# Side-chain swaps in a nanobody against a bacterial CoA-binding domain-containing protein

Target sequence: MERNKLIAVVGVSENPDKTGFKIFTDLLRAGFKVVAIGIRSGTVAGKPIYKSLKDLPVKPDMILTVVPPAGTDKIVDDAIYLGIKEVWMQPGSQSETAVQKAKAAEMKVTESGCFMLIHGIW

Starting nanobody sequence: QVQLVESGGGLVQAGGSLRLSCAASGLTFRDSLMAWFRRAPGKEREFVAAIFVLYDVTYYADSVKGRFTISRDHAKNTVSLQMNSLRPEDTAVYYCAAVRLRPGLEPPSESWYDYWGQGTRVTVSA

Backbone model:
């Protein structure tokens, strides 16, 4: 069920030492369907990095934020506009403002817990 | 030049199965949205199924959910439509369609697709 969802990982770069890269590549290796969002264009594991959710050719089922809280605020605005139904905020990514906006837009919000640990990937 | 070539059509009895294939050339297969549409006699062309090849994300018309499966083969640059539990109302010419990935594609909308195959005929007898 979770592996059939398309997850947009927000905070991906080409730098393999960064958390966004690690989460994206480990999700992909674990069989998750993932698309990458980051501030710079590039590729990771043969997949493009898009600069915004609006650039995606396919609407994701969930966004997974691996960015500071201000970045989470911005991405949640875009997700609401695009009708994306779920957001998972990784540790360090939580924004109370974003949580309230997402809930008001009837999104499913996970604001605590590590997706990677909960799904047994890490 | 992009070419889409369908195969696998034919005559089958109701309850039977067929597997359609669409071979793509001149198109970067992995960076495509590919779909099957069909046109029954006297009717407009309608959406059947689609796949975002790179992401393995699939879409189905309600009338075929649970009976038809769209899949991809990266090695052969082909998309297949496995059609099970066929009904006489599935009788149609089936068309392969494709478009290069770009923002905001809507898989059921035929106007998004730039490339079309010639079609393969499927006849389901009662």

The site on this CoA-binding domain-containing protein consists largely of loops, including target G46 to P48, Y50 and L56 to K59. Strands contribute L6 and K33 to V35, and helices add L53 to D55 and L82. The nanobody reaches the site with its three binding loops, CDR1, CDR2 and CDR3. Residues are numbered sequentially along each chain, not by an antibody scheme.

All structures and binding effects here are computed predictions, not laboratory measurements. Each mutant is built on and compared with the current lead, the best design so far.

## F52V

F52V yields a binder predicted to grip the target more firmly than the starting design does. In CDR2, F52 rests against target P57 and V58, whereas the smaller valine touches only V58. Meanwhile, binder G104 gains a backbone hydrogen bond with target P57, and binder P107 meets target V58. Removing the ring may let CDR3 settle against this loop. The mutant becomes the current lead.

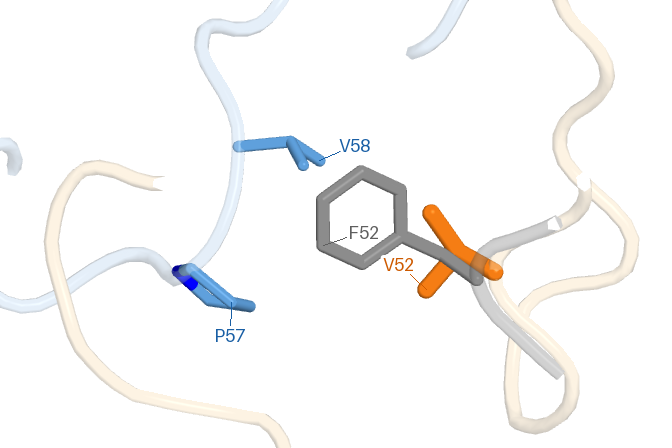
F52V beside target P57 and V58, with the old side chain gray, the new one orange and target residues blue. Here and below, any dashes link polar atoms that lie close in one sampled model; the discussion ignores those that don't recur across predictions.

## G104N/P107L

Relative to the current lead, G104N/P107L makes a far poorer predicted binder. In the lead, G104 forms backbone hydrogen bonds with target L56 and P57, and P107 lies against target V58. The mutant has no reliable modelled placement. Either swap could reshape CDR3, but their effects cannot be separated.

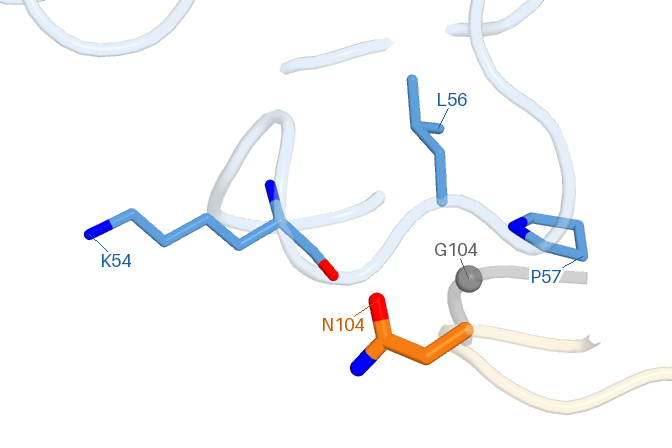
G104N with target K54, L56 and P57.

## R30S/L105P

The R30S/L105P mutant's computed affinity falls sharply. R30 in CDR1 normally donates a hydrogen bond to the backbone of target G46, while L105 in CDR3 bonds backbone to backbone with target P57. The new contacts are uncertain, but serine may be too short to reach, and proline lacks a backbone NH to donate.

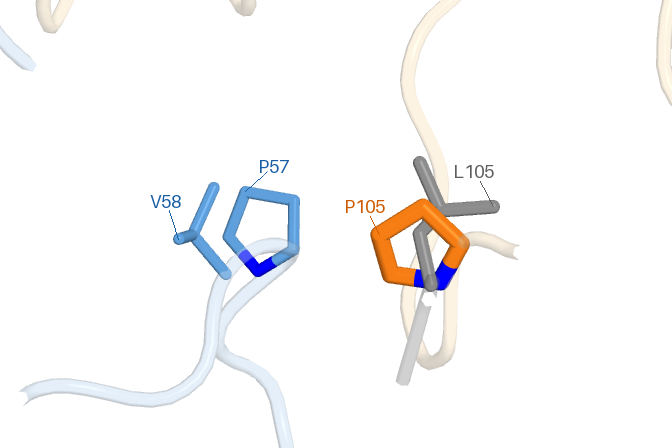
L105P with target P57 and V58.

## P103L/P107H

In silico, P103L/P107H should greatly lower affinity. The two CDR3 prolines touch target D55 and V58, respectively, and no dependable complex emerges once they are replaced. Because proline restricts backbone rotation, one or both may hold the loop in a shape that suits the target.

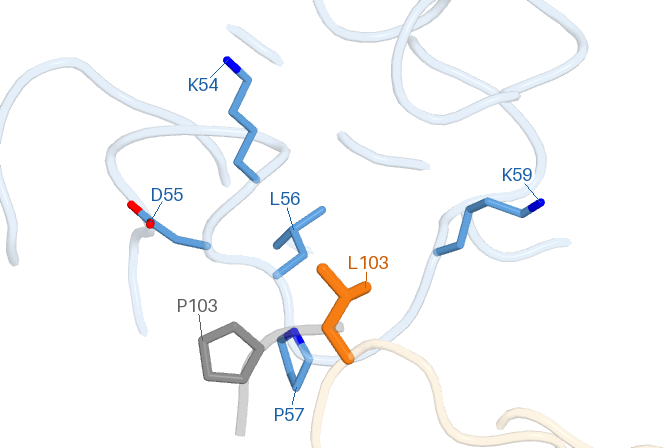
P103L with target K54 to P57 and K59.

## R30L/L101N

For R30L/L101N, the predicted binding verdict is strongly unfavorable. A leucine side chain cannot reproduce the hydrogen bond from R30 to target G46, and polar asparagine replaces the leucine that lies against target P57. Either mismatch could matter, although the mutant's position on the target is unresolved.

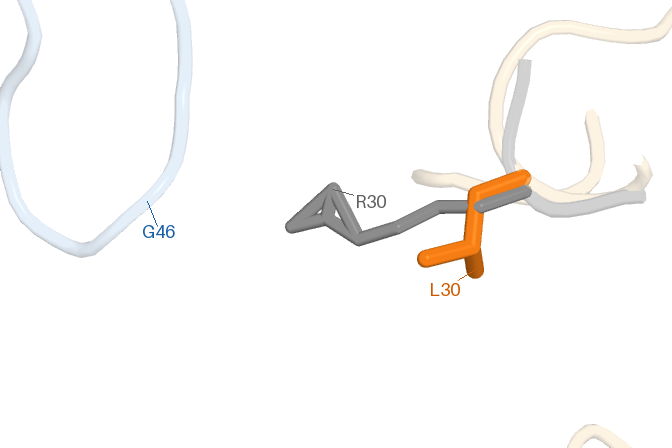
R30L near target G46, overlaid on the earlier design's pose.

## R30Q

R30Q yields a binder expected to hold the target less firmly than the current lead. Arginine bonds to the backbone of target G46, while glutamine makes no lasting contact. The swap also removes a positive charge near target K47, so the hydrogen bond appears to be worth more than any relief from repulsion.

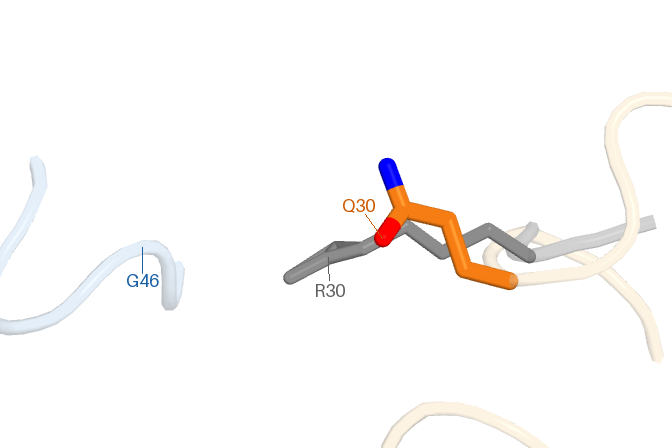
R30Q with target G46.

## Y55S/P103F

Y55S/P103F makes the nanobody a much poorer modelled binder than the current lead. Y55 in CDR2 leans on target V35 and K47 and hydrogen-bonds to target Y50, a combination serine is probably too small to supply. Phenylalanine also adds bulk where P103 meets target D55. Without a trustworthy structure, neither swap can be singled out.

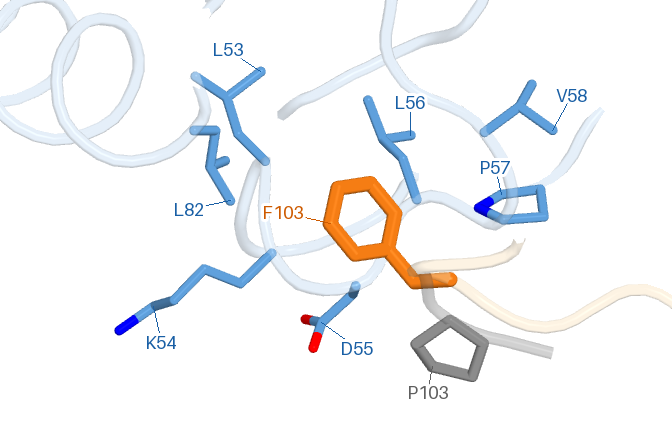
P103F near target L53 to V58 and L82, overlaid on the earlier design's pose.

## T58Y/L101F

The predicted affinity of T58Y/L101F drops steeply. Binder T58 has no stable target contact, whereas L101 touches target P57. Either new aromatic ring might crowd its surroundings, but the mutant cannot be placed well enough to tell.

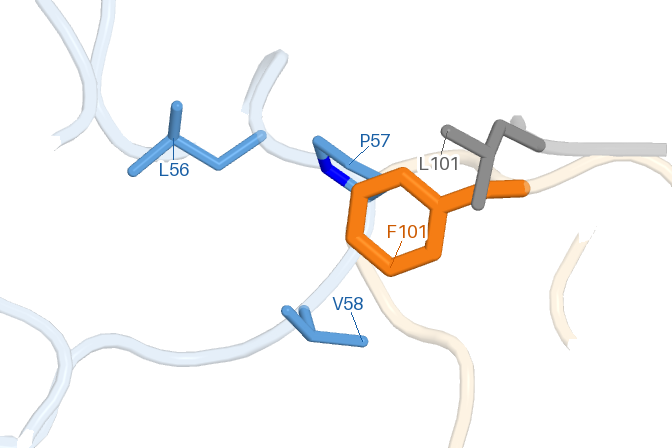
L101F near target L56, P57 and V58, overlaid on the earlier design's pose.

## L54F

By computation, L54F should weaken binding considerably. Binder L54 both nestles against target K47 and hydrogen-bonds to it through its own backbone. With phenylalanine, no clear binding arrangement is found. Both side chains are hydrophobic, which suggests that size and shape matter here.

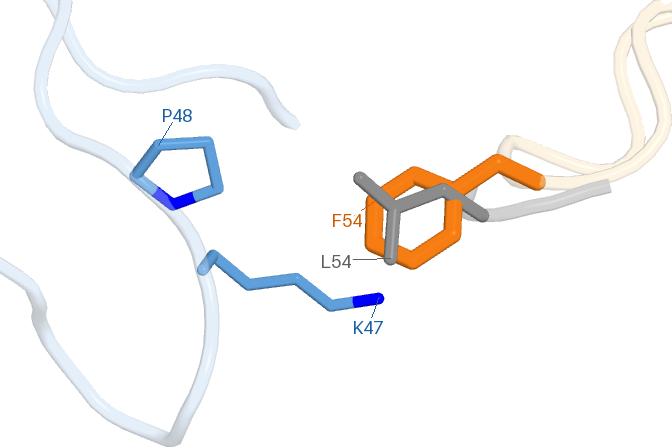
L54F with target K47 and P48.

## T58E/L105F

The modelled verdict on T58E/L105F is very unfavorable. One swap adds charge at a CDR2 position with no regular target partner, and the other enlarges the residue whose backbone bonds to target P57. Phenylalanine could in principle keep that bond, and the mutant's geometry is uncertain, so the contacts do not explain the loss.

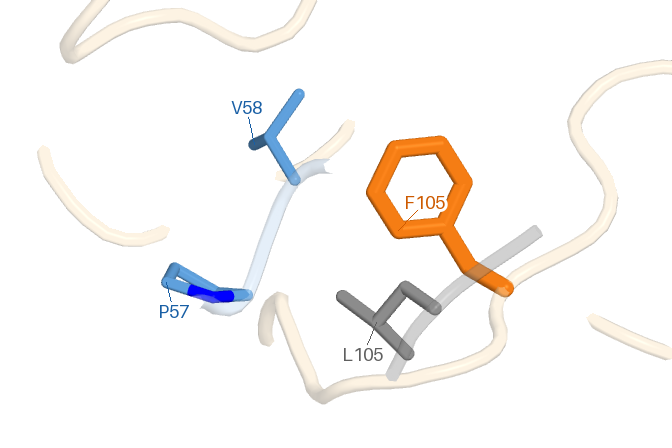
L105F with target P57 and V58.

## T58P

T58P yields a binder predicted to grip far less firmly than the current lead. Binder T58 has no persistent target contact to lose, yet the mutant finds no convincing fit. Proline may distort the neighboring CDR2 backbone, where binder D56 and V57 meet target K33 and L6.

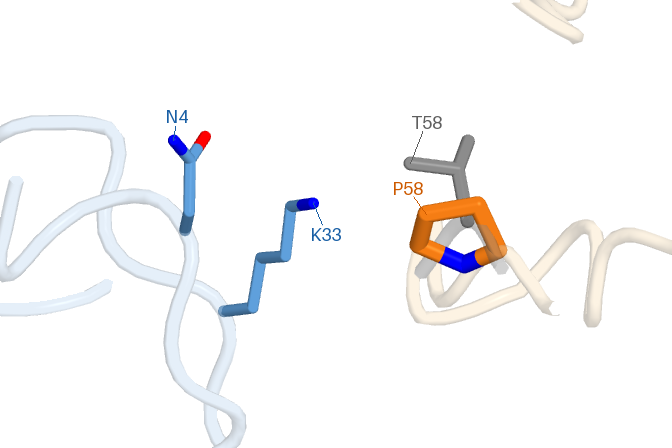
T58P with target N4 and K33.

## L101P/P107L

Compared with the current lead, L101P/P107L is expected to be a much poorer binder. The original residues cover target P57 and V58, respectively, and where their replacements sit is unclear. Adding one proline while removing another may bend CDR3 away from this nonpolar patch.

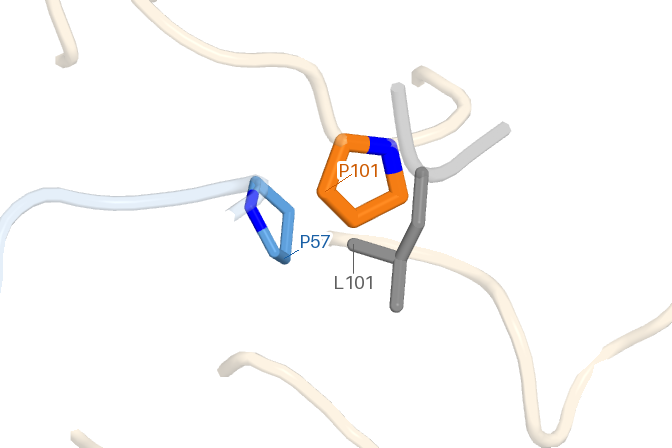
L101P near target P57, overlaid on the earlier design's pose.

## L105P/P108E

Computed affinity decreases greatly with L105P/P108E. The new proline touches target P57 but loses the backbone hydrogen bond that leucine makes there. Binder G104 also loses its bond to target P57, and P107 leaves target V58. Position 108 has no settled contact before or after. Proline's missing NH is a plausible cause, consistent with R30S/L105P, though the glutamate may contribute.

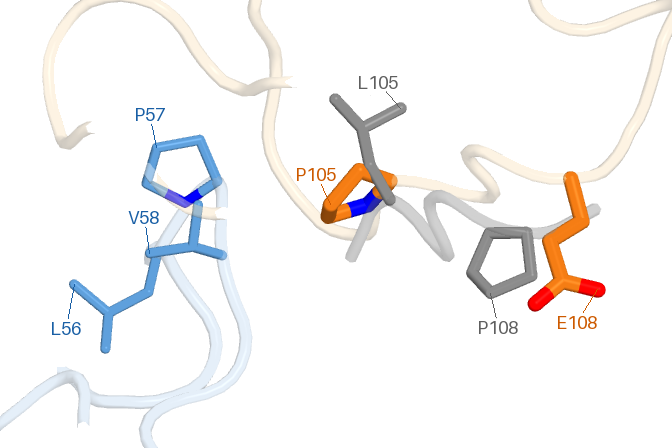
L105P/P108E with target L56, P57 and V58.

## V57A/W112T

In silico, V57A/W112T should raise affinity substantially. Alanine in CDR2 keeps valine's contact with target L6, and neither tryptophan nor threonine at CDR3 position 112 engages the target consistently. These contacts do not explain the gain, and neither swap can be credited alone. Both pass into the current lead, joining F52V.

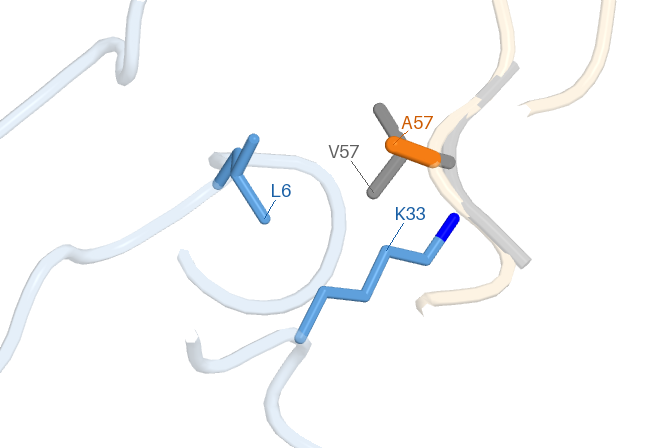
V57A with target L6 and K33.

## L54H/Y55N

For L54H/Y55N, the computed verdict is heavily unfavorable. In the current lead, L54 touches target K47 and P48, while Y55 lies against target V34, V35 and K47 and bonds to target Y50. The mutant has no reliable pose, but its more polar side chains probably sacrifice much of this packing.

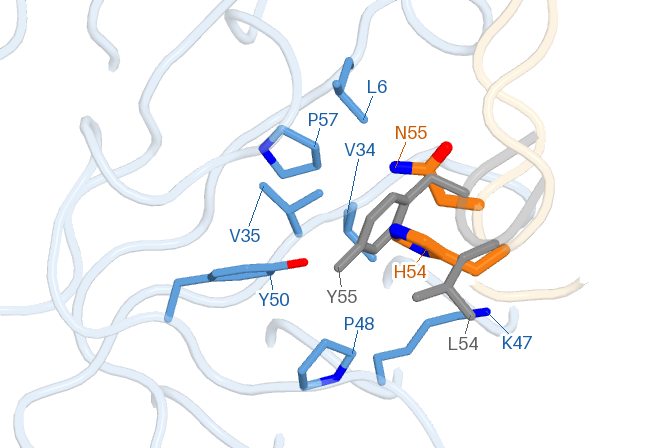
L54H/Y55N near target V34, V35, K47, P48 and Y50, overlaid on the earlier design's pose.

## L101V/L105I

L101V/L105I gives a far weaker predicted grip than the current lead. Both leucines press against target P57, and L105 also shares a backbone hydrogen bond with it. Valine and isoleucine remain hydrophobic but branch closer to the backbone, which may spoil the fit. Their actual contacts are unresolved.

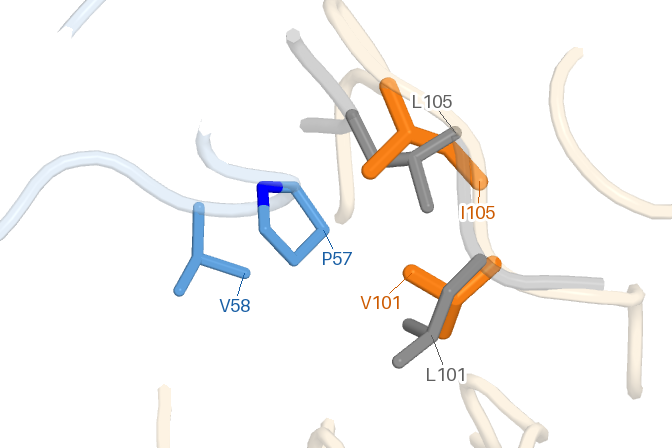
L101V/L105I with target P57 and V58.

## D56E/L105Y

Relative to the current lead, D56E/L105Y makes a much worse binder in the model. Binder D56 has a backbone hydrogen bond to target K33, and L105 sits against and bonds to target P57. Glutamate keeps the charge but adds length, while tyrosine adds bulk. Either might strain the interface, though no dependable structure shows how.

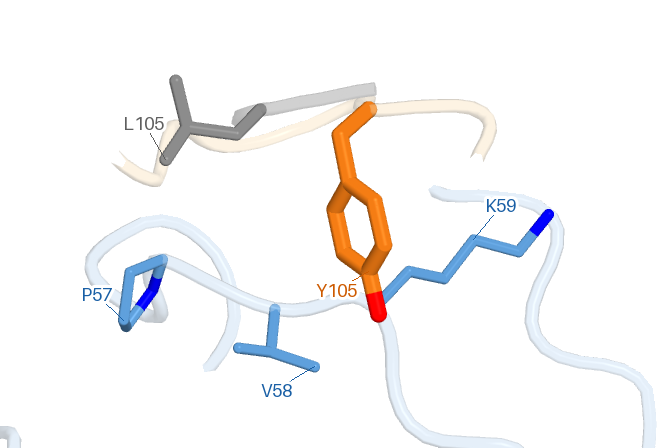
L105Y with target P57, V58 and K59.

## G104M/P108R

The G104M/P108R mutant's predicted affinity increases. Methionine preserves glycine's backbone hydrogen bonds with target L56 and P57 and adds packing against target K54, L56 and V58. Arginine at binder position 108, like the proline before it, has no steady partner. The flexible, nonpolar methionine is the likelier source of the gain, but no mutant isolates it. Both swaps are kept.

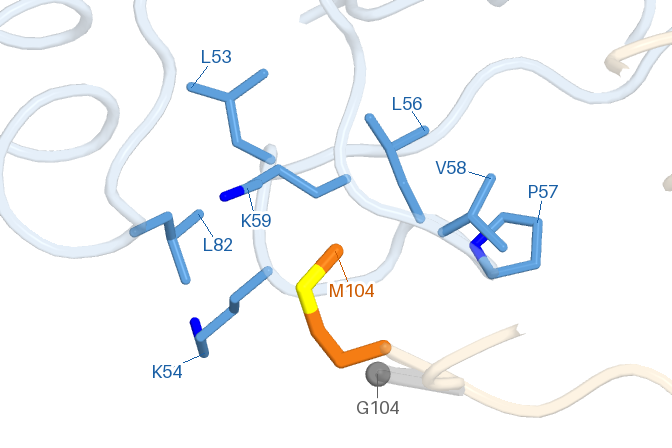
G104M with target L53, K54, L56 to K59 and L82.

## What this target wants from a binder

The best design overall carries F52V/V57A/G104M/P108R/W112T and is predicted to bind far better than the start, with a confidently modelled interface.

Final sequence: QVQLVESGGGLVQAGGSLRLSCAASGLTFRDSLMAWFRRAPGKEREFVAAIVVLYDATYYADSVKGRFTISRDHAKNTVSLQMNSLRPEDTAVYYCAAVRLRPMLEPRSESTYDYWGQGTRVTVSA

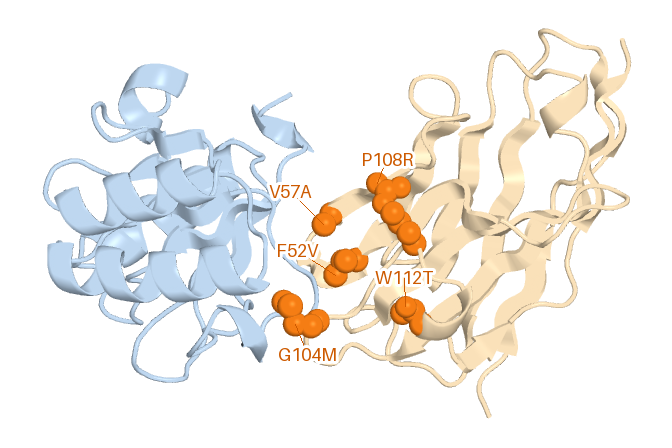
The final complex, with the target pale blue, the binder pale orange and side chains that differ from the start as orange spheres.

The predictions favor a CDR3 whose backbone at positions 104 and 105 pairs with target L56 and P57, surrounded by nonpolar side chains: leucines at 101 and 105, prolines at 103 and 107, and methionine at 104.

In CDR2, they favor compact valine at 52, leucine at 54 against target K47, tyrosine at 55 for both packing and hydrogen bonding, and aspartate at 56, which forms a salt bridge with target K33. Alanine at 57 is favored together with threonine at 112. In CDR1, arginine at 30 supplies the reach to target G46.

The predictions argue against proline at binder positions 58 and 105, phenylalanine at 54, and shorter side chains at 30. Aromatic or β-branched replacements for the CDR3 leucines also look risky, although that evidence, like all the CDR3 evidence, comes from paired swaps.